Client: The target is an FkbM family methyltransferase from the Terrabacteria group, possibly one domain of it. Its site is mostly loops, rich in aromatic and charged residues.

Target sequence: MYRYPKPAAWKEGDLRRFEASVYSQNGEDGIIREIFQRLKIDRGVFVEVGAEWGMECNCARLAREEGWRGYFVEGDPRVFEGLKANYRDFPEVTCINAWVTAGNIEGLLAAHGVPLEPQLLTIDIDGNDYWVWRAIESWRPMVVAIEYNASYPPPRRWVMARNDAHVWKGTNYFGASLSSLEALGQAKGYALVGTDSRGVNAFFVRQDLFDPGLFLVEGAAYHYSPPRYGFFGRGHRRVNGPYEAI

Starting minibinder, 74 residues: MKKTKEELFKEFAKLKYEFKKAQFEQAEILQEFADKTGPEDPEIKRMKNNFADTMEEKLKQLAERVKIMSKLMG

Here is the predicted structure of the unmutated complex.
Amino acid sequence: MYRYPKPAAWKEGDLRRFEASVYSQNGEDGIIREIFQRLKIDRGVFVEVGAEWGMECNCARLAREEGWRGYFVEGDPRVFEGLKANYRDFPEVTCINAWVTAGNIEGLLAAHGVPLEPQLLTIDIDGNDYWVWRAIESWRPMVVAIEYNASYPPPRRWVMARNDAHVWKGTNYFGASLSSLEALGQAKGYALVGTDSRGVNAFFVRQDLFDPGLFLVEGAAYHYSPPRYGFFGRGHRRVNGPYEAI
Amino acid sequence: MKKTKEELFKEFAKLKYEFKKAQFEQAEILQEFADKTGPEDPEIKRMKNNFADTMEEKLKQLAERVKIMSKLMG
Repeated sequence: MYRYPKPAAWKEGDLRRFEASVYSQNGEDGIIREIFQRLKIDRGVFVEVGAEWGMECNCARLAREEGWRGYFVEGDPRVFEGLKANYRDFPEVTCINAWVTAGNIEGLLAAHGVPLEPQLLTIDIDGNDYWVWRAIESWRPMVVAIEYNASYPPPRRWVMARNDAHVWKGTNYFGASLSSLEALGQAKGYALVGTDSRGVNAFFVRQDLFDPGLFLVEGAAYHYSPPRYGFFGRGHRRVNGPYEAI
Repeated sequence: MKKTKEELFKEFAKLKYEFKKAQFEQAEILQEFADKTGPEDPEIKRMKNNFADTMEEKLKQLAERVKIMSKLMG
């Protein structure tokens, strides 16, 4: 029988215990701060794909309060204008107007001089997230935050079929299961270290930085958070579509 | 001293997160109560549906307000 730890059963040091929302939607600000405190990194470089207006996102606190240098990527030109306006007084922040695909992500990073080992990469594009992370071969971020689809609990492997024209319709057809992202992370040299309690983001640390004294040695079954969004925590409306069991 | 736009945004974002967290904690408590009361009590099913409909609508309105605030920050 598969089981998820409830809050009372979270182990000591579980990142969900450190949730706090300063700008972010699901307590990610506290989780991200805790990861980098454990790694002893006070300031770094971030890349956030799917930034929207740059206020309700994973890297807003890093940019606006912690002095990090970084890159926000947003494809919608109307939203992008708001993103630029929100960061006009932050000279260490570069805003990039681009629709990210698996095919263009490395070209975009190269064109803007993104360092090869940024401290944080965050991906939340409601669709091709798995494929975009998989396509990044030359950049080796220290930490990756990536949206997972909590509607497919461990051990299920489920990835939305790659579709560069995909637009999320508010359904459960997007992204990849936590087990699929864990497997991808292992193949890329990254360890799953946690999720937020709302079932939105998975957090990975590059394997050479993973220390059992710093992060729990647990897999997707332990770290999984069920969807705490949608109707009664059921997630979004179910819609079937092409997928890969990888 | 008057709060800045950014201080107000952060206060609202924090309250939105705490409201979302509390709403789903209440849903879990209601589900546990339903599990202990009996498998198919029609009153419990009705209470769960009414609670969820009301809270889903409030969460959508709150999310819309935060998006509006995000647009107006610059």

Consultant: Every structure and binding effect here is computed rather than measured.

Client: What does F24→Y + K48→T + K71→G do? In helix 1, binder F24 lies against target R198, R228, Y229 and G233. In helix 2, K48 meets target F232 and K71 meets target W53.

Consultant: This mutant is predicted to bind far worse than the start. The tyrosine adds a hydrogen bond to the target's R228 backbone, but threonine only grazes F232 and glycine leaves W53. Lost packing may outweigh the new bond.

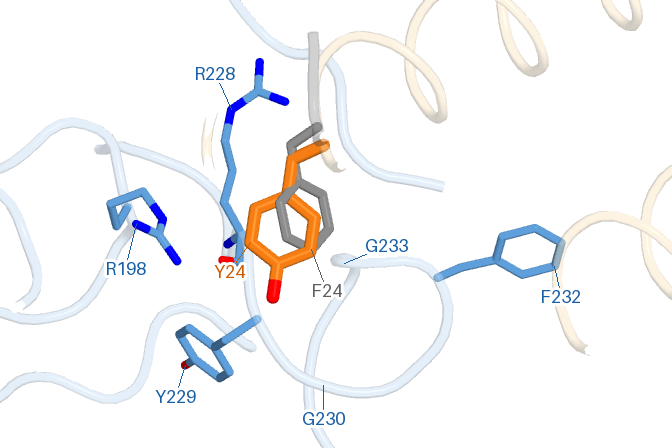
F24→Y near target R198, R228 and Y229, with the old side chain gray, the new one orange and target residues blue. Each close-up shows one of several predicted models, with close polar atoms joined by dashes; some don't hold up in repeat predictions, and the text doesn't count them.

Client: And F9→L + E56→Q? Binder F9 rests on target Y23 and M55, while the binder's E56 has no steady partner.

Consultant: Expected affinity falls sharply, with no reliable placement of the binder. Leucine may cover that hydrophobic patch less well than a ring, though the substitutions cannot be separated. The start remains the incumbent, our best design so far.

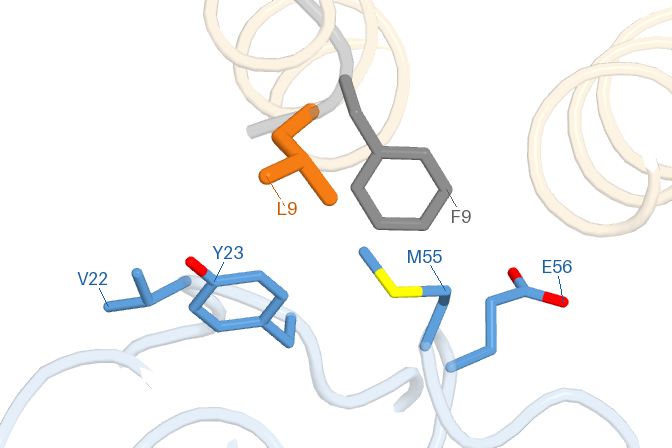
F9→L, overlaid on the earlier pose, beside target Y23 and M55.

Client: What about E28→D + F51→I? Binder E28 forms a salt bridge with target R228, and F51 touches target F232.

Consultant: The pair is predicted to boost binding, and both carry forward in the new incumbent. Each keeps its contact. Binder Y17 gains packing against target R198, and binder M55 against F232, although binder K20 loses its hydrogen bonds. The smaller side chains may let the helices settle differently.

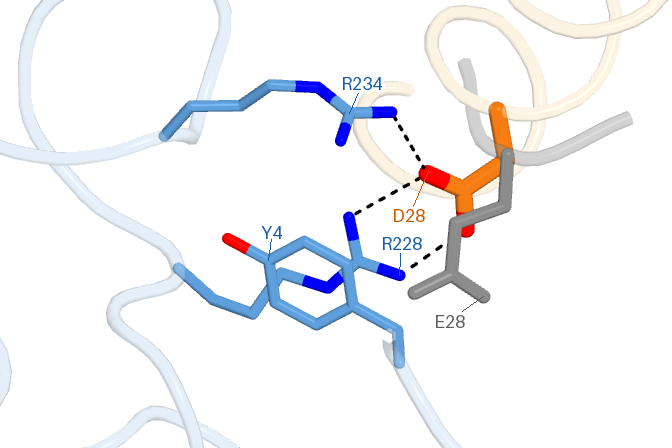
E28→D near target Y4, R228 and R234.

Client: Consider Y17→K + F24→I + K71→N. Binder Y17 hydrogen-bonds to target E19 and lies against S21, N26, G27 and R198. The other two touch target R198, R228 and W53.

Consultant: The mutant is predicted to bind much worse than the incumbent. No dependable pose emerges, but removing two rings from helix 1 plausibly strips away much of its packing surface.

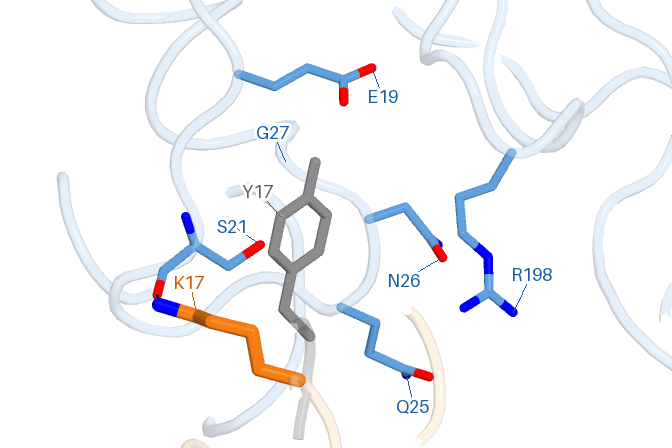
Y17→K among target E19, S21, N26 and R198.

Client: How does A13→N + K16→L + A52→V fare? Binder A13 touches target Y23, K16 pairs with target E56, and A52 meets target F232.

Consultant: Predicted binding is about the same, so the incumbent stays. Asparagine hydrogen-bonds to target Q25 and the backbone of V22, Y23 and S24. Leucine gives up the salt bridge, and valine keeps the F232 contact. Gains and losses may cancel.

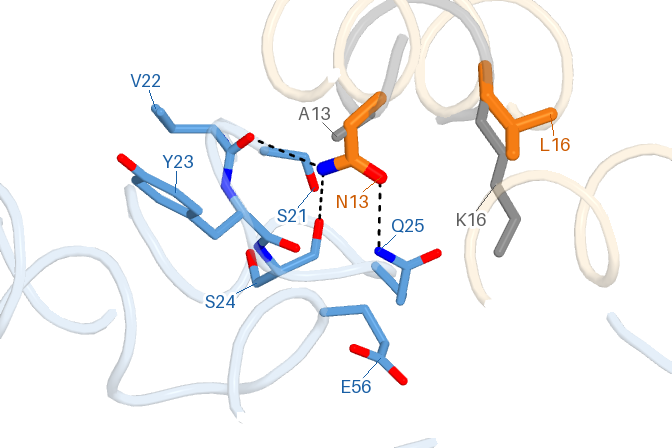
A13→N + K16→L near target Y23, Q25 and E56.

Client: And E6→W + K14→Q + K21→N? Binder E6 hydrogen-bonds to target Y23 and pairs with R64. The lysines only brush target S21 and R198.

Consultant: These are expected to reduce affinity. Tryptophan lies against target Y23, M55, R64 and N86, and asparagine hydrogen-bonds to R198. The added packing probably fails to repay the loss of glutamate's salt bridge and hydrogen bond.

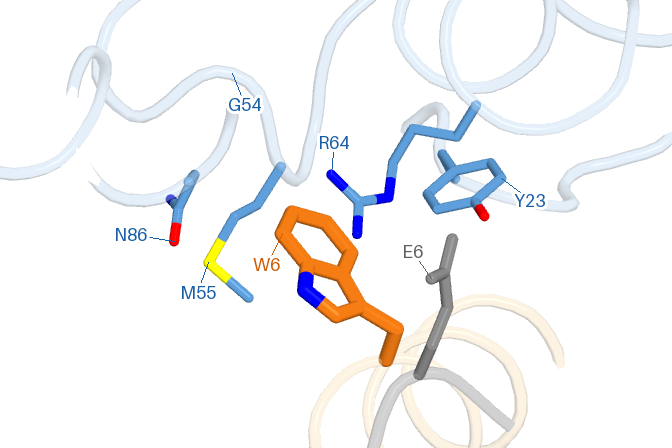
E6→W beside target Y23, M55, R64 and N86.

Client: Take Y17→N + K20→L + A27→F. Binder Y17 spans target E19, N26 and R198, K20 sits near the like-charged R198, and A27 has no steady contact.

Consultant: Expected affinity is essentially unchanged, and the incumbent holds. Asparagine hydrogen-bonds to target R198, leucine removes a positive charge near it, and phenylalanine reaches target R234. The tyrosine is replaceable in this company, perhaps because these changes compensate.

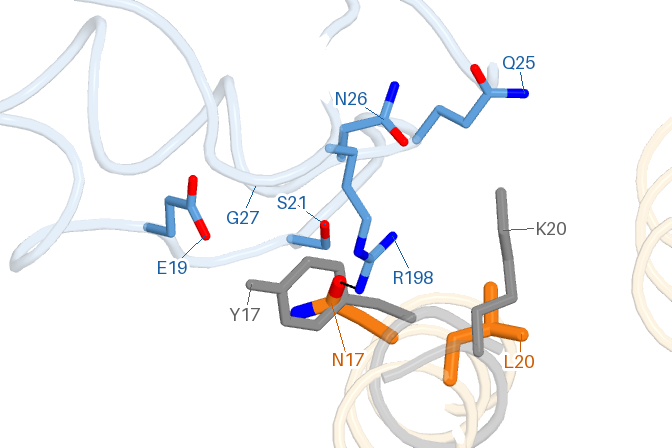
Y17→N + K20→L near target S21, N26 and R198.

Client: What of E6→R + K16→L + F24→I? Binder E6 and K16 form salt bridges with target R64 and E56, and F24 rests against target R198 and R228.

Consultant: Together they are predicted to diminish binding greatly, leaving the pose uncertain. A likely cause is that both charge pairs are removed, and arginine would face the target's positive R64.

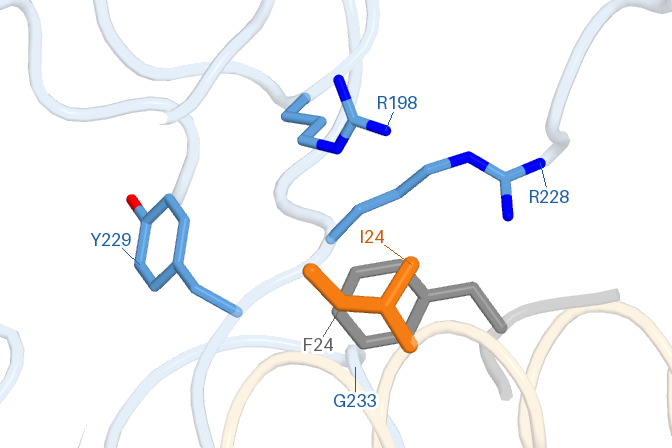
F24→I near target R198, R228 and Y229.

Client: And F9→N + K10→W + M55→W? Binder F9 touches target Y23, M55 and E56. Binder K10 lies along target V22 and Y23 and pairs with E65, while the binder's M55 meets target F232.

Consultant: This mutant is predicted to bind far worse, and its contacts cannot be trusted. Asparagine probably suits the hydrophobic patch poorly, and tryptophan cannot replace lysine's salt bridge.

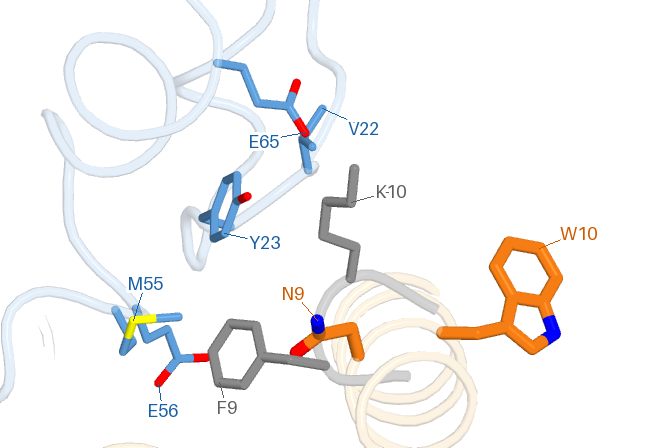
F9→N + K10→W, overlaid on the earlier pose, near target Y23, M55 and E65.

Client: How about Y17→K + G74→K? Binder Y17 bonds to target E19, and the terminal G74 makes backbone hydrogen bonds with target N86 and R88.

Consultant: A large drop in affinity is expected, with no settled pose. The lysines would bring positive charge near target R198 and R88, so repulsion may contribute.

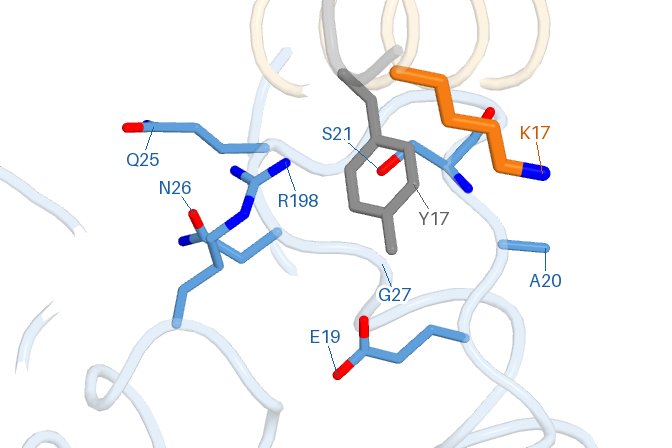
Y17→K, overlaid on the earlier pose, beside target E19, N26 and R198.

Client: What does F9→W + A52→L do? Binder F9 sits on target Y23, M55 and E56, and A52 on target F232.

Consultant: It is predicted to diminish binding severely. No clear arrangement emerges, but both residues grow while staying hydrophobic, which suggests crowding.

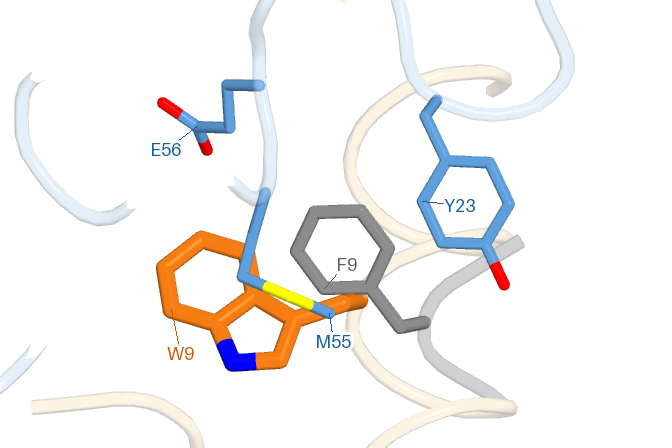
F9→W beside target Y23, M55 and E56.

Client: And Y17→K + I51→F? Binder Y17 contacts target E19, S21, N26, G27 and R198, while I51 touches target F232.

Consultant: The mutant is predicted to bind much worse, without a reliable pose. Phenylalanine at 51 allows a defined interface in the start, so suspicion falls on the lysine, though it never appears alone.

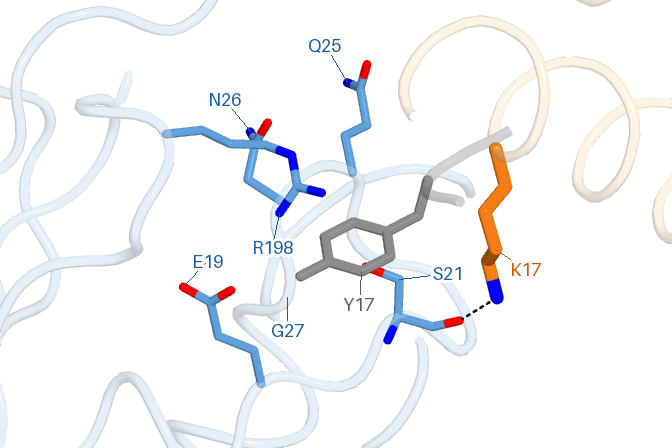
Y17→K near target E19, S21 and G27.

Client: Consider K10→L + Y17→F + A52→D. Binder K10 pairs with target E65, Y17 hydrogen-bonds to target E19, and A52 touches target F232.

Consultant: These are expected to reduce affinity sharply, and the placement is unresolved. Leucine lacks the charge, phenylalanine lacks the hydroxyl, and aspartate would put a charge against a ring. Any of these could matter.

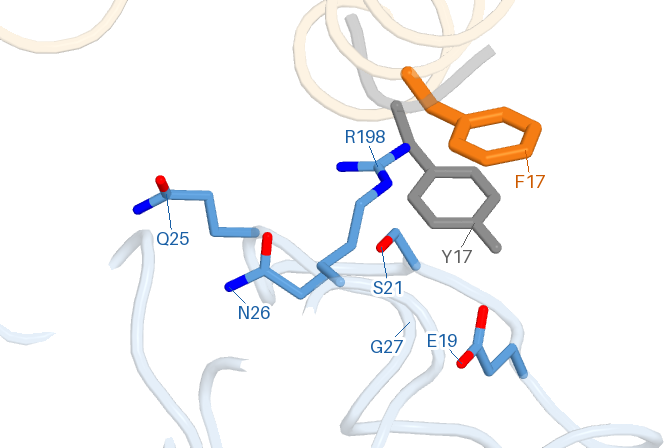
Y17→F, overlaid on the earlier pose, near target E19, N26 and R198.

Client: What about A13→K + K67→H? Binder A13 rests on target Y23, and K67 on target W53.

Consultant: Predicted binding is far worse, with no trustworthy contacts to explain it. A long, charged residue may fit poorly at 13, or histidine may lose the packing against target W53.

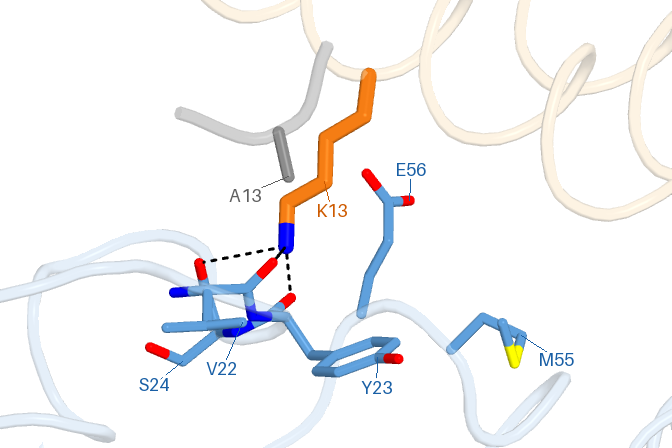
A13→K near target Y23, M55 and E56.

Client: And A13→L + K20→R + Q23→A? Binder A13 touches target Y23, K20 is near target R198, and Q23 has no steady partner.

Consultant: This set is expected to enhance affinity, and all three join the incumbent. Leucine spans target Y23 and E56. Arginine hydrogen-bonds to the target's Q25 backbone and lies against R198 despite their like charges, while alanine meets target F231. Binder F24 also gains contacts with target R228, Y229 and G230. A closer fit along helix 1 seems likely, though no single substitution can take the credit.

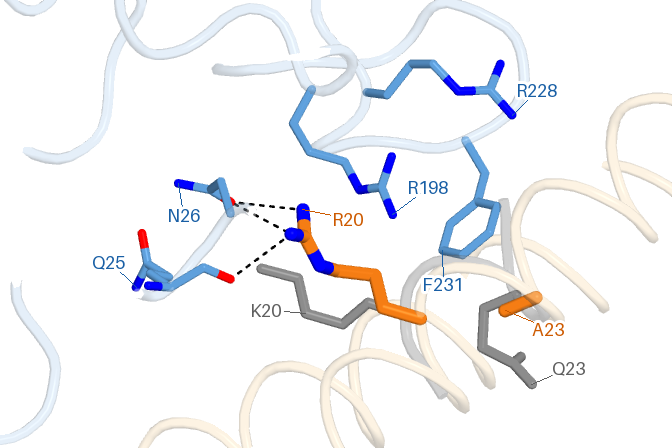
K20→R + Q23→A near target Q25, R198 and F231.

Client: How does L13→Y + Q31→G fare? Binder L13 touches target Y23 and E56, and Q31 touches target F232.

Consultant: It is predicted to bind far worse than the new incumbent, with no definite pose. Tyrosine may be too bulky, while glycine removes a packing side chain and may loosen the helix.

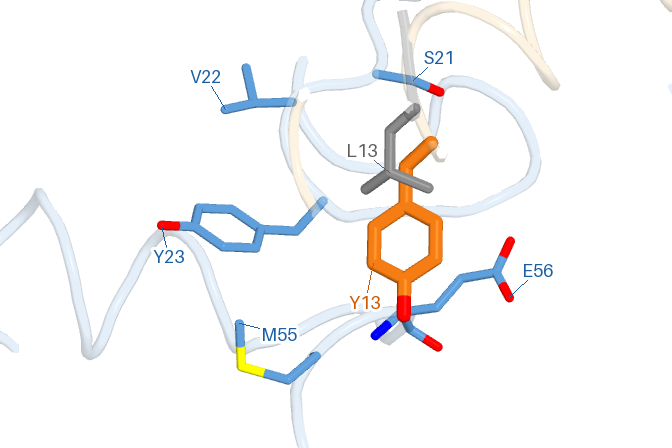
L13→Y beside target V22, Y23 and E56.

Client: Take L13→W + A23→D + G74→Q. Binder L13 meets target Y23 and E56, A23 meets target F231, and G74 bonds to target N86 and R88.

Consultant: The combination is predicted to diminish binding greatly, and its geometry is uncertain. Crowding at 13 and a charge against target F231 are both plausible causes.

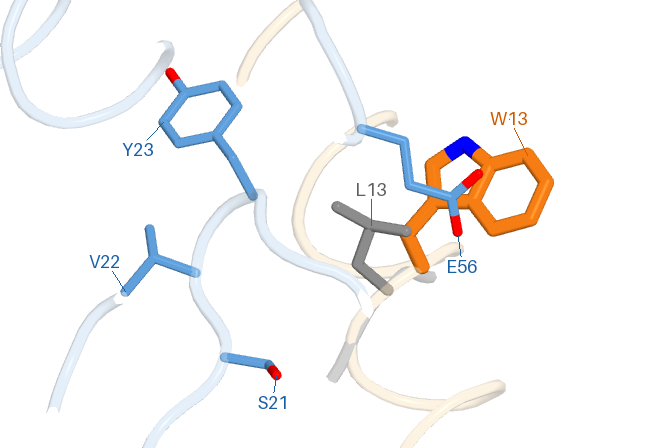
L13→W near target S21, Y23 and E56.

Client: And Y17→L + R20→Y + A27→D? Binder Y17 hydrogen-bonds to target E19, R20 to the target's Q25 backbone, and A27 lies against target F231 and F232.

Consultant: Expected affinity is much lower, with no convincing pose. Both hydrogen bonds are probably lost, and aspartate is likely a poor neighbor for two aromatic rings.

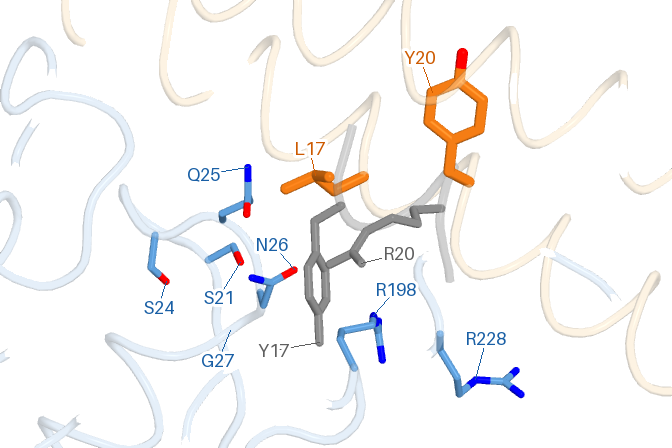
Y17→L + R20→Y, overlaid on the earlier pose, near target Q25, N26 and R198.

Client: Which design comes out best overall?

Consultant: The one carrying A13→L + K20→R + Q23→A + E28→D + F51→I. It is predicted to bind far better than the start, with a confidently modelled interface.

Final sequence: MKKTKEELFKEFLKLKYEFRKAAFEQADILQEFADKTGPEDPEIKRMKNNIADTMEEKLKQLAERVKIMSKLMG

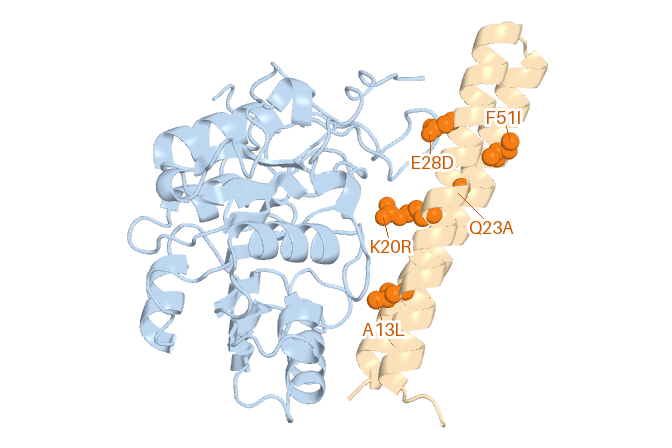
The final complex, with the target pale blue, the binder pale orange and side chains that differ from the start as orange spheres.

Client: What does this target want from a binder?

Consultant: The predictions favor well-sized nonpolar side chains on two patches. Binder F9 and L13 cover the area around target Y23, while A23, F24, A27 and I51 gather around target F231 and F232. The end of helix 2 adds packing against target W53 and M55.

They also favor complementary charges: acids at binder 6 and 28 for target R64 and R228, and lysines at 10 and 16 for target E65 and E56. Hydrogen-bonding side chains suit binder 17 and 20, with tyrosine and arginine in the best design, though asparagine and leucine are tolerated alongside A27→F.

Because the substitutions come in groups, the cautions are inferences. The predictions disfavor replacing binder F9 or F24, lysine at 13 or 17, large rings at 13, and aspartate at 23, 27 or 52 beside the target's aromatic loop.